Researcher: What is the target, and where does the binder sit on it?

Modeller: It is the chemotaxis protein CheW from Syntrophus. The site spans strands, short helices and loops, with hydrophobic side chains among charged and polar ones. Every structure and outcome here comes from computation, not from measurement.

Researcher: The target sequence is: MSEVLINFPCRLLVFAVENQNYALDISFVQRVVPIVEITPLPGLPSIVAGVVNIEGEVVPVIPLRRCCGIPERGVRLSDRLIILTLERRRIALCVDEVLEVRDCDKAQWIPAEEVLSRLKSVEGVFKDEEELLILQNPEGYLSRTDHDLLDSELLSNS

The starting design, an 85-residue minibinder, is: MSEKVFEEVLEEIRELAIKNNGAIQGNYIVIFVFGEFIIFLFEDLTLYVAVFDKKNKKKSYEEISDDKEARKALKKLKKKLKAQQ

Here is the predicted structure of the unmutated complex.
Amino acid sequence: MSEVLINFPCRLLVFAVENQNYALDISFVQRVVPIVEITPLPGLPSIVAGVVNIEGEVVPVIPLRRCCGIPERGVRLSDRLIILTLERRRIALCVDEVLEVRDCDKAQWIPAEEVLSRLKSVEGVFKDEEELLILQNPEGYLSRTDHDLLDSELLSNS
Amino acid sequence: MSEKVFEEVLEEIRELAIKNNGAIQGNYIVIFVFGEFIIFLFEDLTLYVAVFDKKNKKKSYEEISDDKEARKALKKLKKKLKAQQ
């Protein structure tokens, strides 16, 4: 896994699950789309809920609820898919709501410390006045083994 | 730390974060209190606690694997949050 470097000033996409706000570097974001029907498939990594077709490509869907340990619920029409371009593949991050794009400077960012680097999906904490957001590292959502399984299962099922 | 106390303290700190506009990602929990923020990580029956001041400098760091010490940390957090109200 490559070390993530944040260049300041940076821009963050802010999104929500269960009234809790999260953020990620907008450089990962290809676009945000309304929820579409998710096709469940057997044999995918447990973090993956299924797949969607985005412009002819089969893209795995990762519910942020699973990443956060929040109880899952049925898909709602208000849900959004954030299409992210990772090193090895595109993924679709499913969230309750996409809120805004926000500028970030170095004074507002606290990088992960030794304890916090244990979570590969967390880049650090963004602080703006009294607001705290966990900055996501989406490269950390899928392990190498998860990527290998997706390669195998999506090819063998197509 | 015993599995029972680990899960008990984790659940209680998650509830406190929800009530106090904290941030949660699995066993990684951030709570803002008195101009500082406290980061909790629960992993391998150990509670990791880091406190950062308002200038983003690490003020303290603890690794807690004792049941009694974990409960003390929870009680201390509850007291701080109550005093903030």

Each mutant is compared with the running best, initially this design. Binder Phe37, on strand 3, rests against target Ile110, Lys127 and Leu132. Does methionine in place of Phe37 weaken or strengthen the grip?

Modeller: Neither, the predicted grip is essentially unchanged. Methionine keeps only Ile110, and two binder loop hydrogen bonds disappear, so those contacts seem dispensable here.

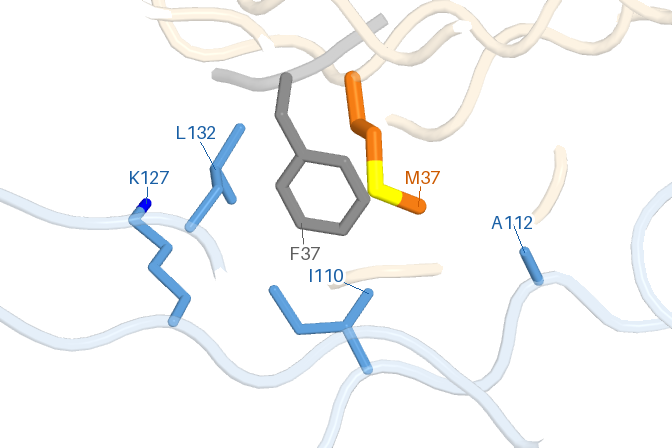
Methionine in place of Phe37, with the old side chain gray, the new one orange, and target Ile110, Ala112, Lys127 and Leu132 blue. Only one of the repeated predictions is pictured each time, with dashes for its possible hydrogen bonds; the discussion ignores those that don't recur across predictions.

Researcher: Binder Tyr28, on strand 2, contacts target Leu119, Val122 and Ile134. Will the target be bound less tightly with glutamine in place of Tyr28?

Modeller: Yes, less tightly, by prediction. The mutant cannot be positioned reliably, so its contacts are unknown. A polar amide probably suits this hydrophobic patch poorly.

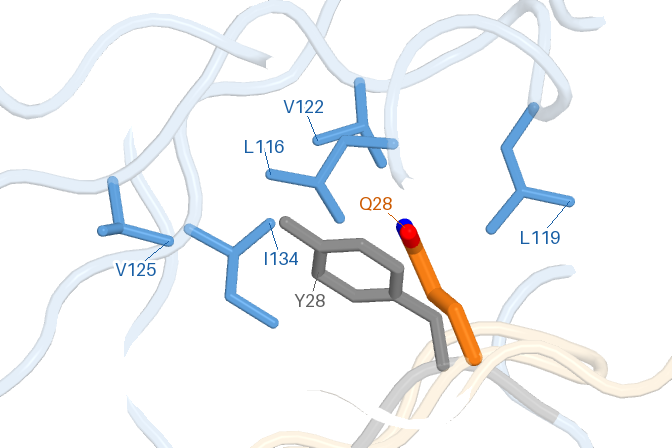
Glutamine in place of Tyr28, with target Leu119, Val122 and Ile134.

Researcher: Binder Glu43, on strand 3, forms a salt bridge with target Arg118. Is tryptophan in place of Glu43 neutral for binding?

Modeller: Yes, it is predicted to be neutral. Tryptophan only grazes target Arg118 and Leu119, suggesting this design can spare the salt bridge.

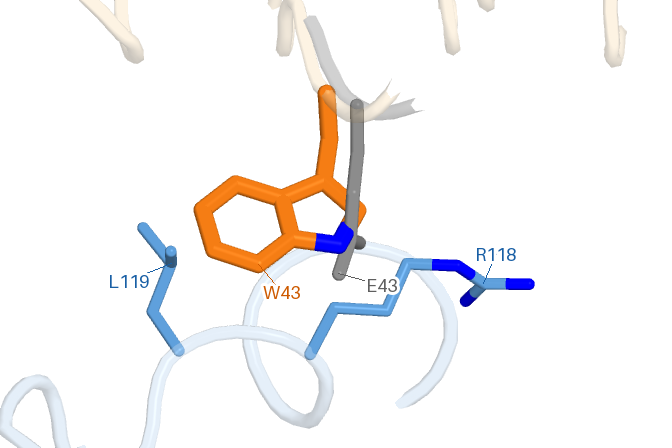
Tryptophan in place of Glu43, with target Arg118 and Leu119.

Researcher: Binder Ile18, on helix 1, just brushes target Gln20. Does glutamine in place of Ile18 loosen or tighten the hold?

Modeller: Neither, the modelled hold is much the same. Glutamine finds no lasting contact, but there is probably little to lose here.

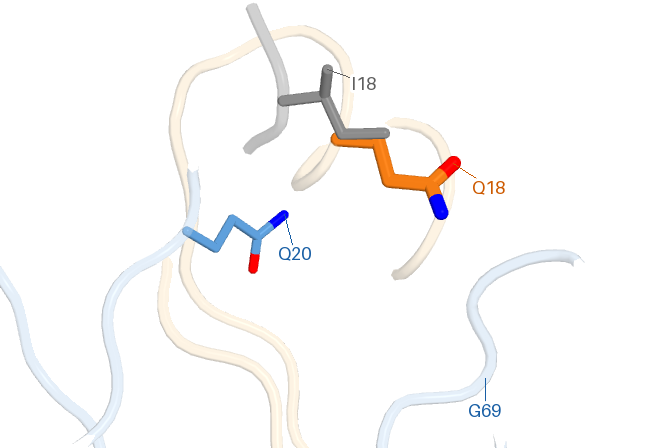
Glutamine in place of Ile18, with target Gln20 and Gly69.

Researcher: At that same glancing contact, will valine in place of Ile18 make binding less tight?

Modeller: No, it is expected to be equally tight. Valine also skims target Gln20, which fits a peripheral position.

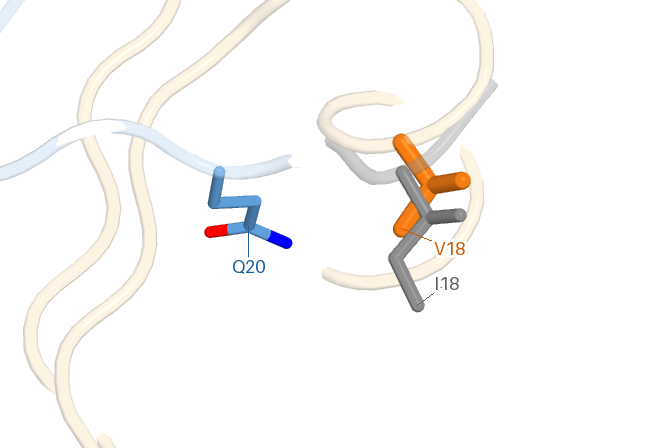
Valine in place of Ile18, with target Gln20.

Researcher: Binder Gly26, in a loop, shares a backbone hydrogen bond with target Cys68. Is asparagine in place of Gly26 a neutral swap?

Modeller: Yes, neutral as computed. Asparagine keeps that bond, leans on Cys68 and bonds to the backbones of target Cys67 and Gly69. The added bonds may only repay the cost of shedding water.

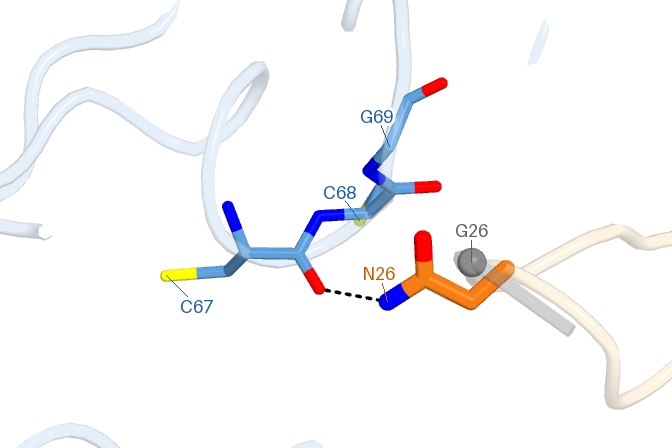
Asparagine in place of Gly26, with target Cys67, Cys68 and Gly69.

Researcher: Binder Tyr48, on strand 4, lies against target Arg118 and hydrogen-bonds to it. Does glutamine in place of Tyr48 weaken or strengthen binding?

Modeller: Neither, predicted binding stays level. Glutamine touches target Leu116 instead, perhaps offsetting the loss.

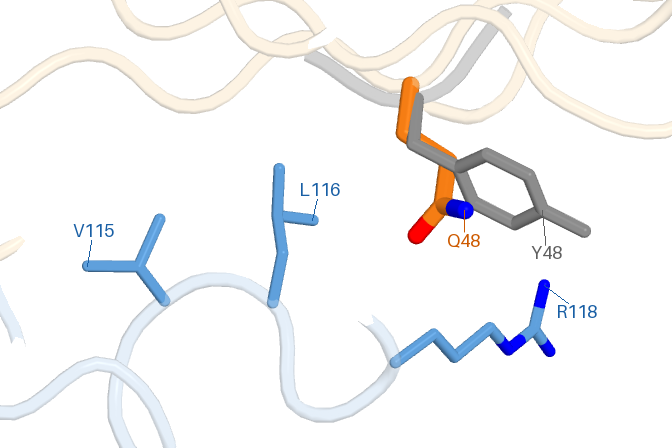
Glutamine in place of Tyr48, with target Val115, Leu116 and Arg118.

Researcher: Binder Tyr61, on strand 5, scarcely reaches target Val115. Will leucine in place of Tyr61 loosen the hold?

Modeller: No, the modelled hold is about as firm. Leucine grazes target Glu114, apparently trading one marginal contact for another.

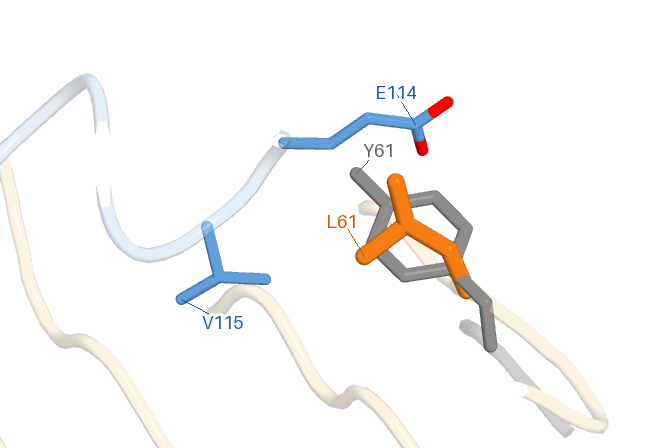
Leucine in place of Tyr61, with target Glu114 and Val115.

Researcher: Back at the binder ring touching target Ile110, Lys127 and Leu132, is valine in place of Phe37 neutral?

Modeller: No, it is predicted to be beneficial, and this mutant becomes the running best. Valine keeps Ile110 and Lys127, while binder Val30 gains target Val125 and binder Phe32 gains Lys127. A compact, branched residue suits a strand and may let its neighbours settle closer, in a way the longer methionine does not.

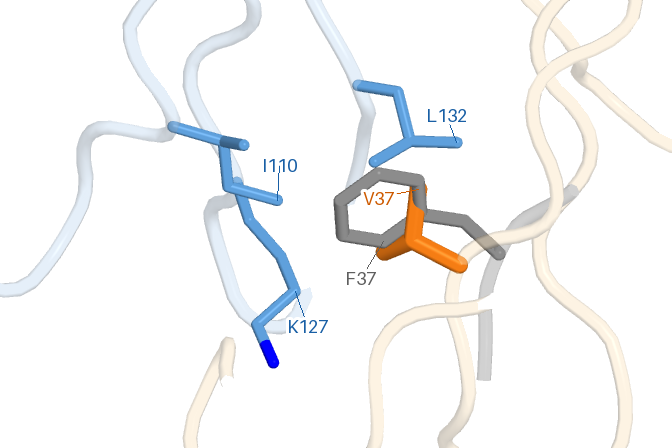
Valine in place of Phe37, with target Ile110, Lys127 and Leu132.

Researcher: Binder Glu43 now touches target Arg118 without a salt bridge. Does tyrosine in place of Glu43 weaken or strengthen the grip?

Modeller: It weakens the predicted grip. Tyrosine still meets Arg118, but binder Tyr28 loses target Leu116, so the ring may disturb nearby packing in this design.

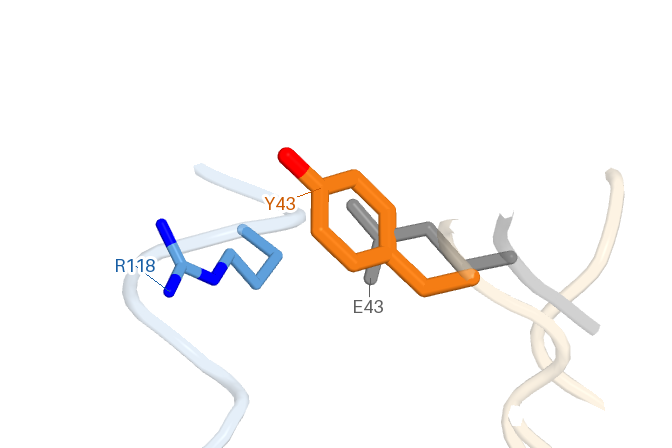
Tyrosine in place of Glu43, with target Arg118.

Researcher: Binder Phe52, on strand 4, contacts target Ile110, Glu114 and Val115. Will the target be held less tightly with lysine in place of Phe52?

Modeller: No, equally tightly in the prediction. Lysine retains Ile110 and forms a salt bridge with target Glu113, which may compensate for the lost packing.

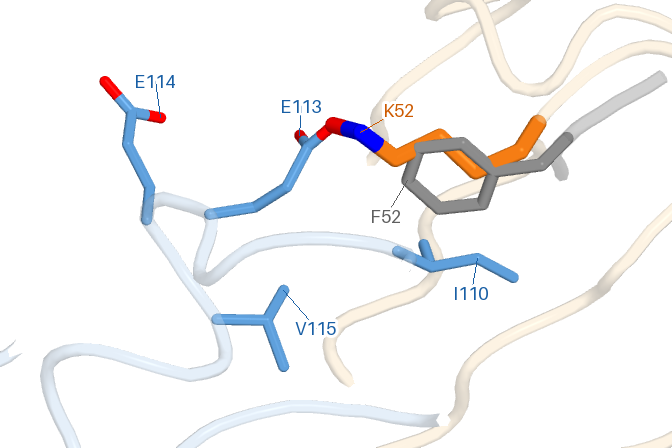
Lysine in place of Phe52, with target Ile110, Glu113, Glu114 and Val115.

Researcher: Binder Ile24, on strand 1, hydrogen-bonds through its backbone to target Tyr22. Is alanine in place of Ile24 neutral?

Modeller: Yes, computed binding is about the same. The bond survives, presumably because it needs no particular side chain.

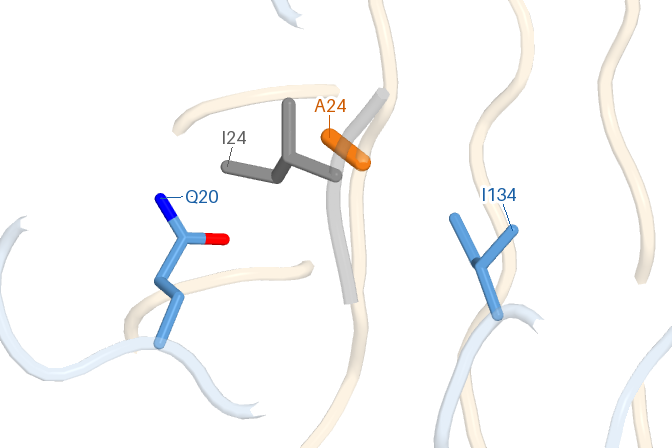
Alanine in place of Ile24, with target Gln20 and Ile134.

Researcher: Its strand neighbour, binder Ala23, sits against target Leu132 and Ile134. Does methionine in place of Ala23 loosen or tighten the hold?

Modeller: It loosens the modelled hold. Methionine keeps both contacts and also reaches target Gln20, Asn21 and Tyr22. The extra contacts probably reflect crowding in a space suited to a methyl group.

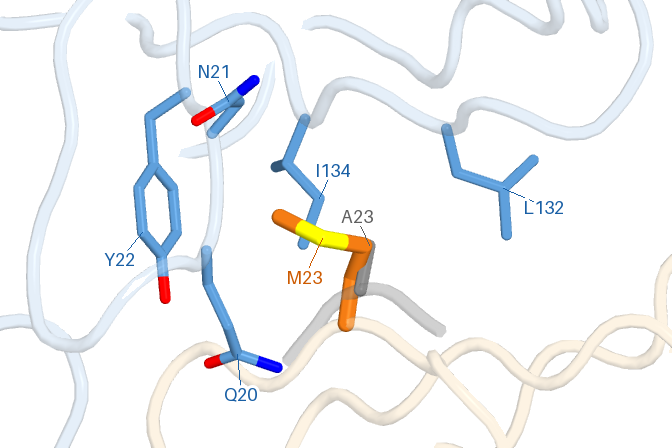
Methionine in place of Ala23, with target Gln20, Asn21, Tyr22, Leu132 and Ile134.

Researcher: Binder Phe32, on strand 2, contacts target Lys127 and Leu132. Will binding be less tight with methionine in place of Phe32?

Modeller: No, it is predicted to be far tighter, and the swap joins Val37 in the running best. Methionine keeps both partners and adds target Glu130, while binder Ile24 regains a backbone bond to target Gln20. A flexible chain may fit better than a rigid ring, though the contacts alone do not explain so large a gain.

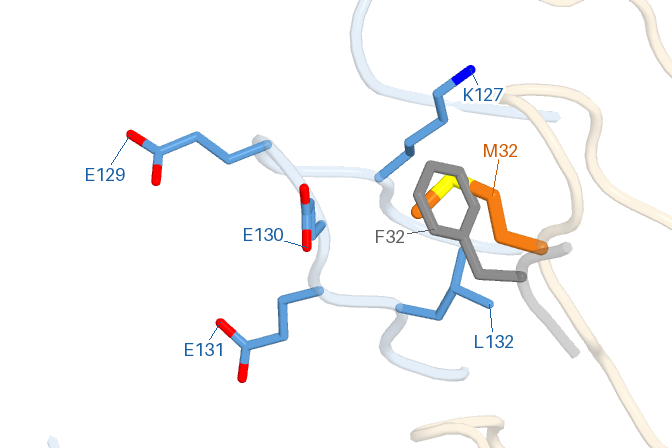
Methionine in place of Phe32, with target Lys127, Glu130 and Leu132.

Researcher: Binder Tyr28 now touches target Leu116, Leu119, Val122, Val125 and Ile134. Is leucine in place of Tyr28 neutral?

Modeller: No, it improves predicted binding and is carried into the running best. Leucine keeps all those partners except Val125, and binder Phe52 gains target Pro111 and Ala112. Unlike glutamine or tyrosine, leucine has no polar group to bury, which probably suits this oily patch.

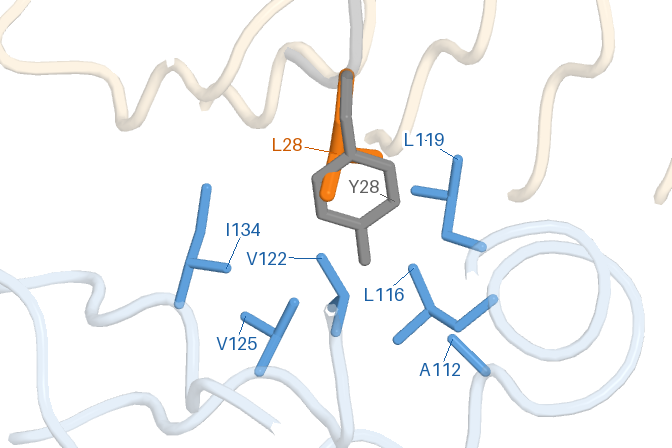
Leucine in place of Tyr28, with target Leu116, Leu119, Val122, Val125 and Ile134.

Researcher: In this design, binder Glu43 again has its salt bridge to target Arg118. Does tyrosine in place of Glu43 weaken or strengthen the grip here?

Modeller: Neither, the computed grip hardly changes. Tyrosine lies against Arg118. Since the same swap is unfavorable in the earlier design, its effect seems to depend on the surrounding residues.

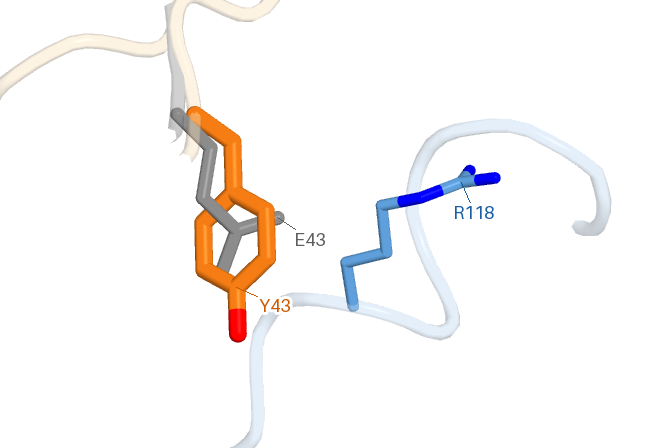
Tyrosine in place of Glu43, with target Arg118.

Researcher: Binder Glu63, on strand 5, also forms a salt bridge with target Arg118. Will glutamine in place of Glu63 loosen binding?

Modeller: No, it is expected to stay as tight. Glutamine makes no stable contact, but binder Glu43 may be partner enough for that arginine.

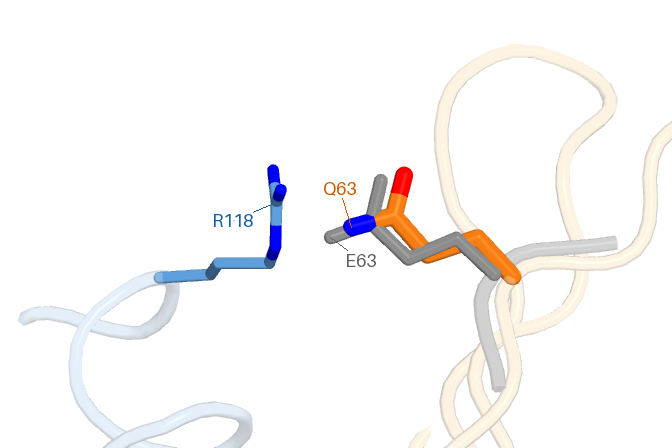
Glutamine in place of Glu63, with target Arg118.

Researcher: Binder Tyr61 now rests on target Glu114 and Val115. Is phenylalanine in place of Tyr61 neutral?

Modeller: Yes, neutral as modelled. The ring keeps both contacts, so the hydroxyl appears unnecessary.

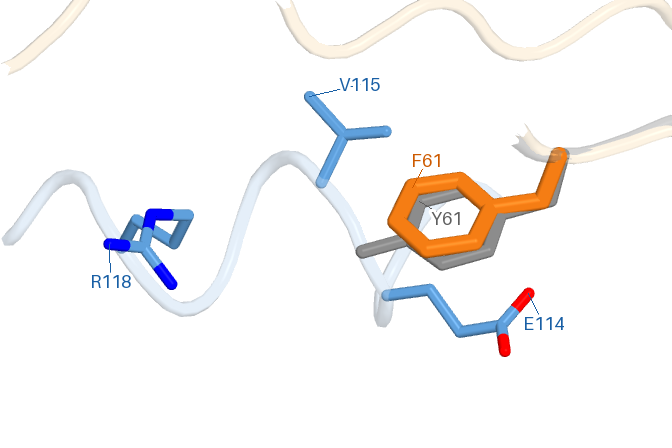
Phenylalanine in place of Tyr61, with target Glu114, Val115 and Arg118.

Researcher: Which design is best overall?

Modeller: The one combining Leu28, Met32 and Val37. It is predicted to bind far better than the start, and its interface is modelled with confidence. Its sequence is: MSEKVFEEVLEEIRELAIKNNGAIQGNLIVIMVFGEVIIFLFEDLTLYVAVFDKKNKKKSYEEISDDKEARKALKKLKKKLKAQQ

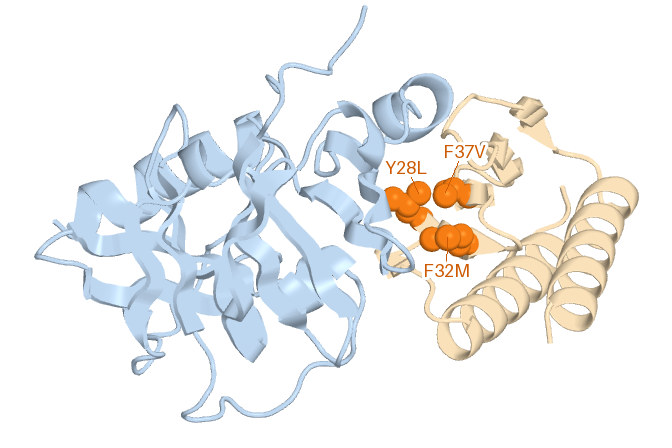
The final complex, with the target pale blue, the binder pale orange and side chains that differ from the start as orange spheres.

Researcher: What does this target want from a binder?

Modeller: The predictions favor a sheet face with nonaromatic, hydrophobic side chains at three positions. Binder Leu28 meets target Leu116, Leu119, Val122 and Ile134. Binder Met32 lies along target Lys127, Glu130 and Leu132, and binder Val37 covers target Ile110 and Leu132. A small residue is favored at binder position 23, next to the stretch from 24 to 26 that hydrogen-bonds to target Gln20, Tyr22, Gln136 and Cys68.

Binder positions 18, 24, 26, 48, 52, 61 and 63 tolerate the swaps tried, and added polar contacts at 26 and 52 bring no predicted gain. The predictions argue against a polar amide at 28 and a long side chain at 23, and suggest caution with tyrosine at 43, where the result depends on the rest of the design.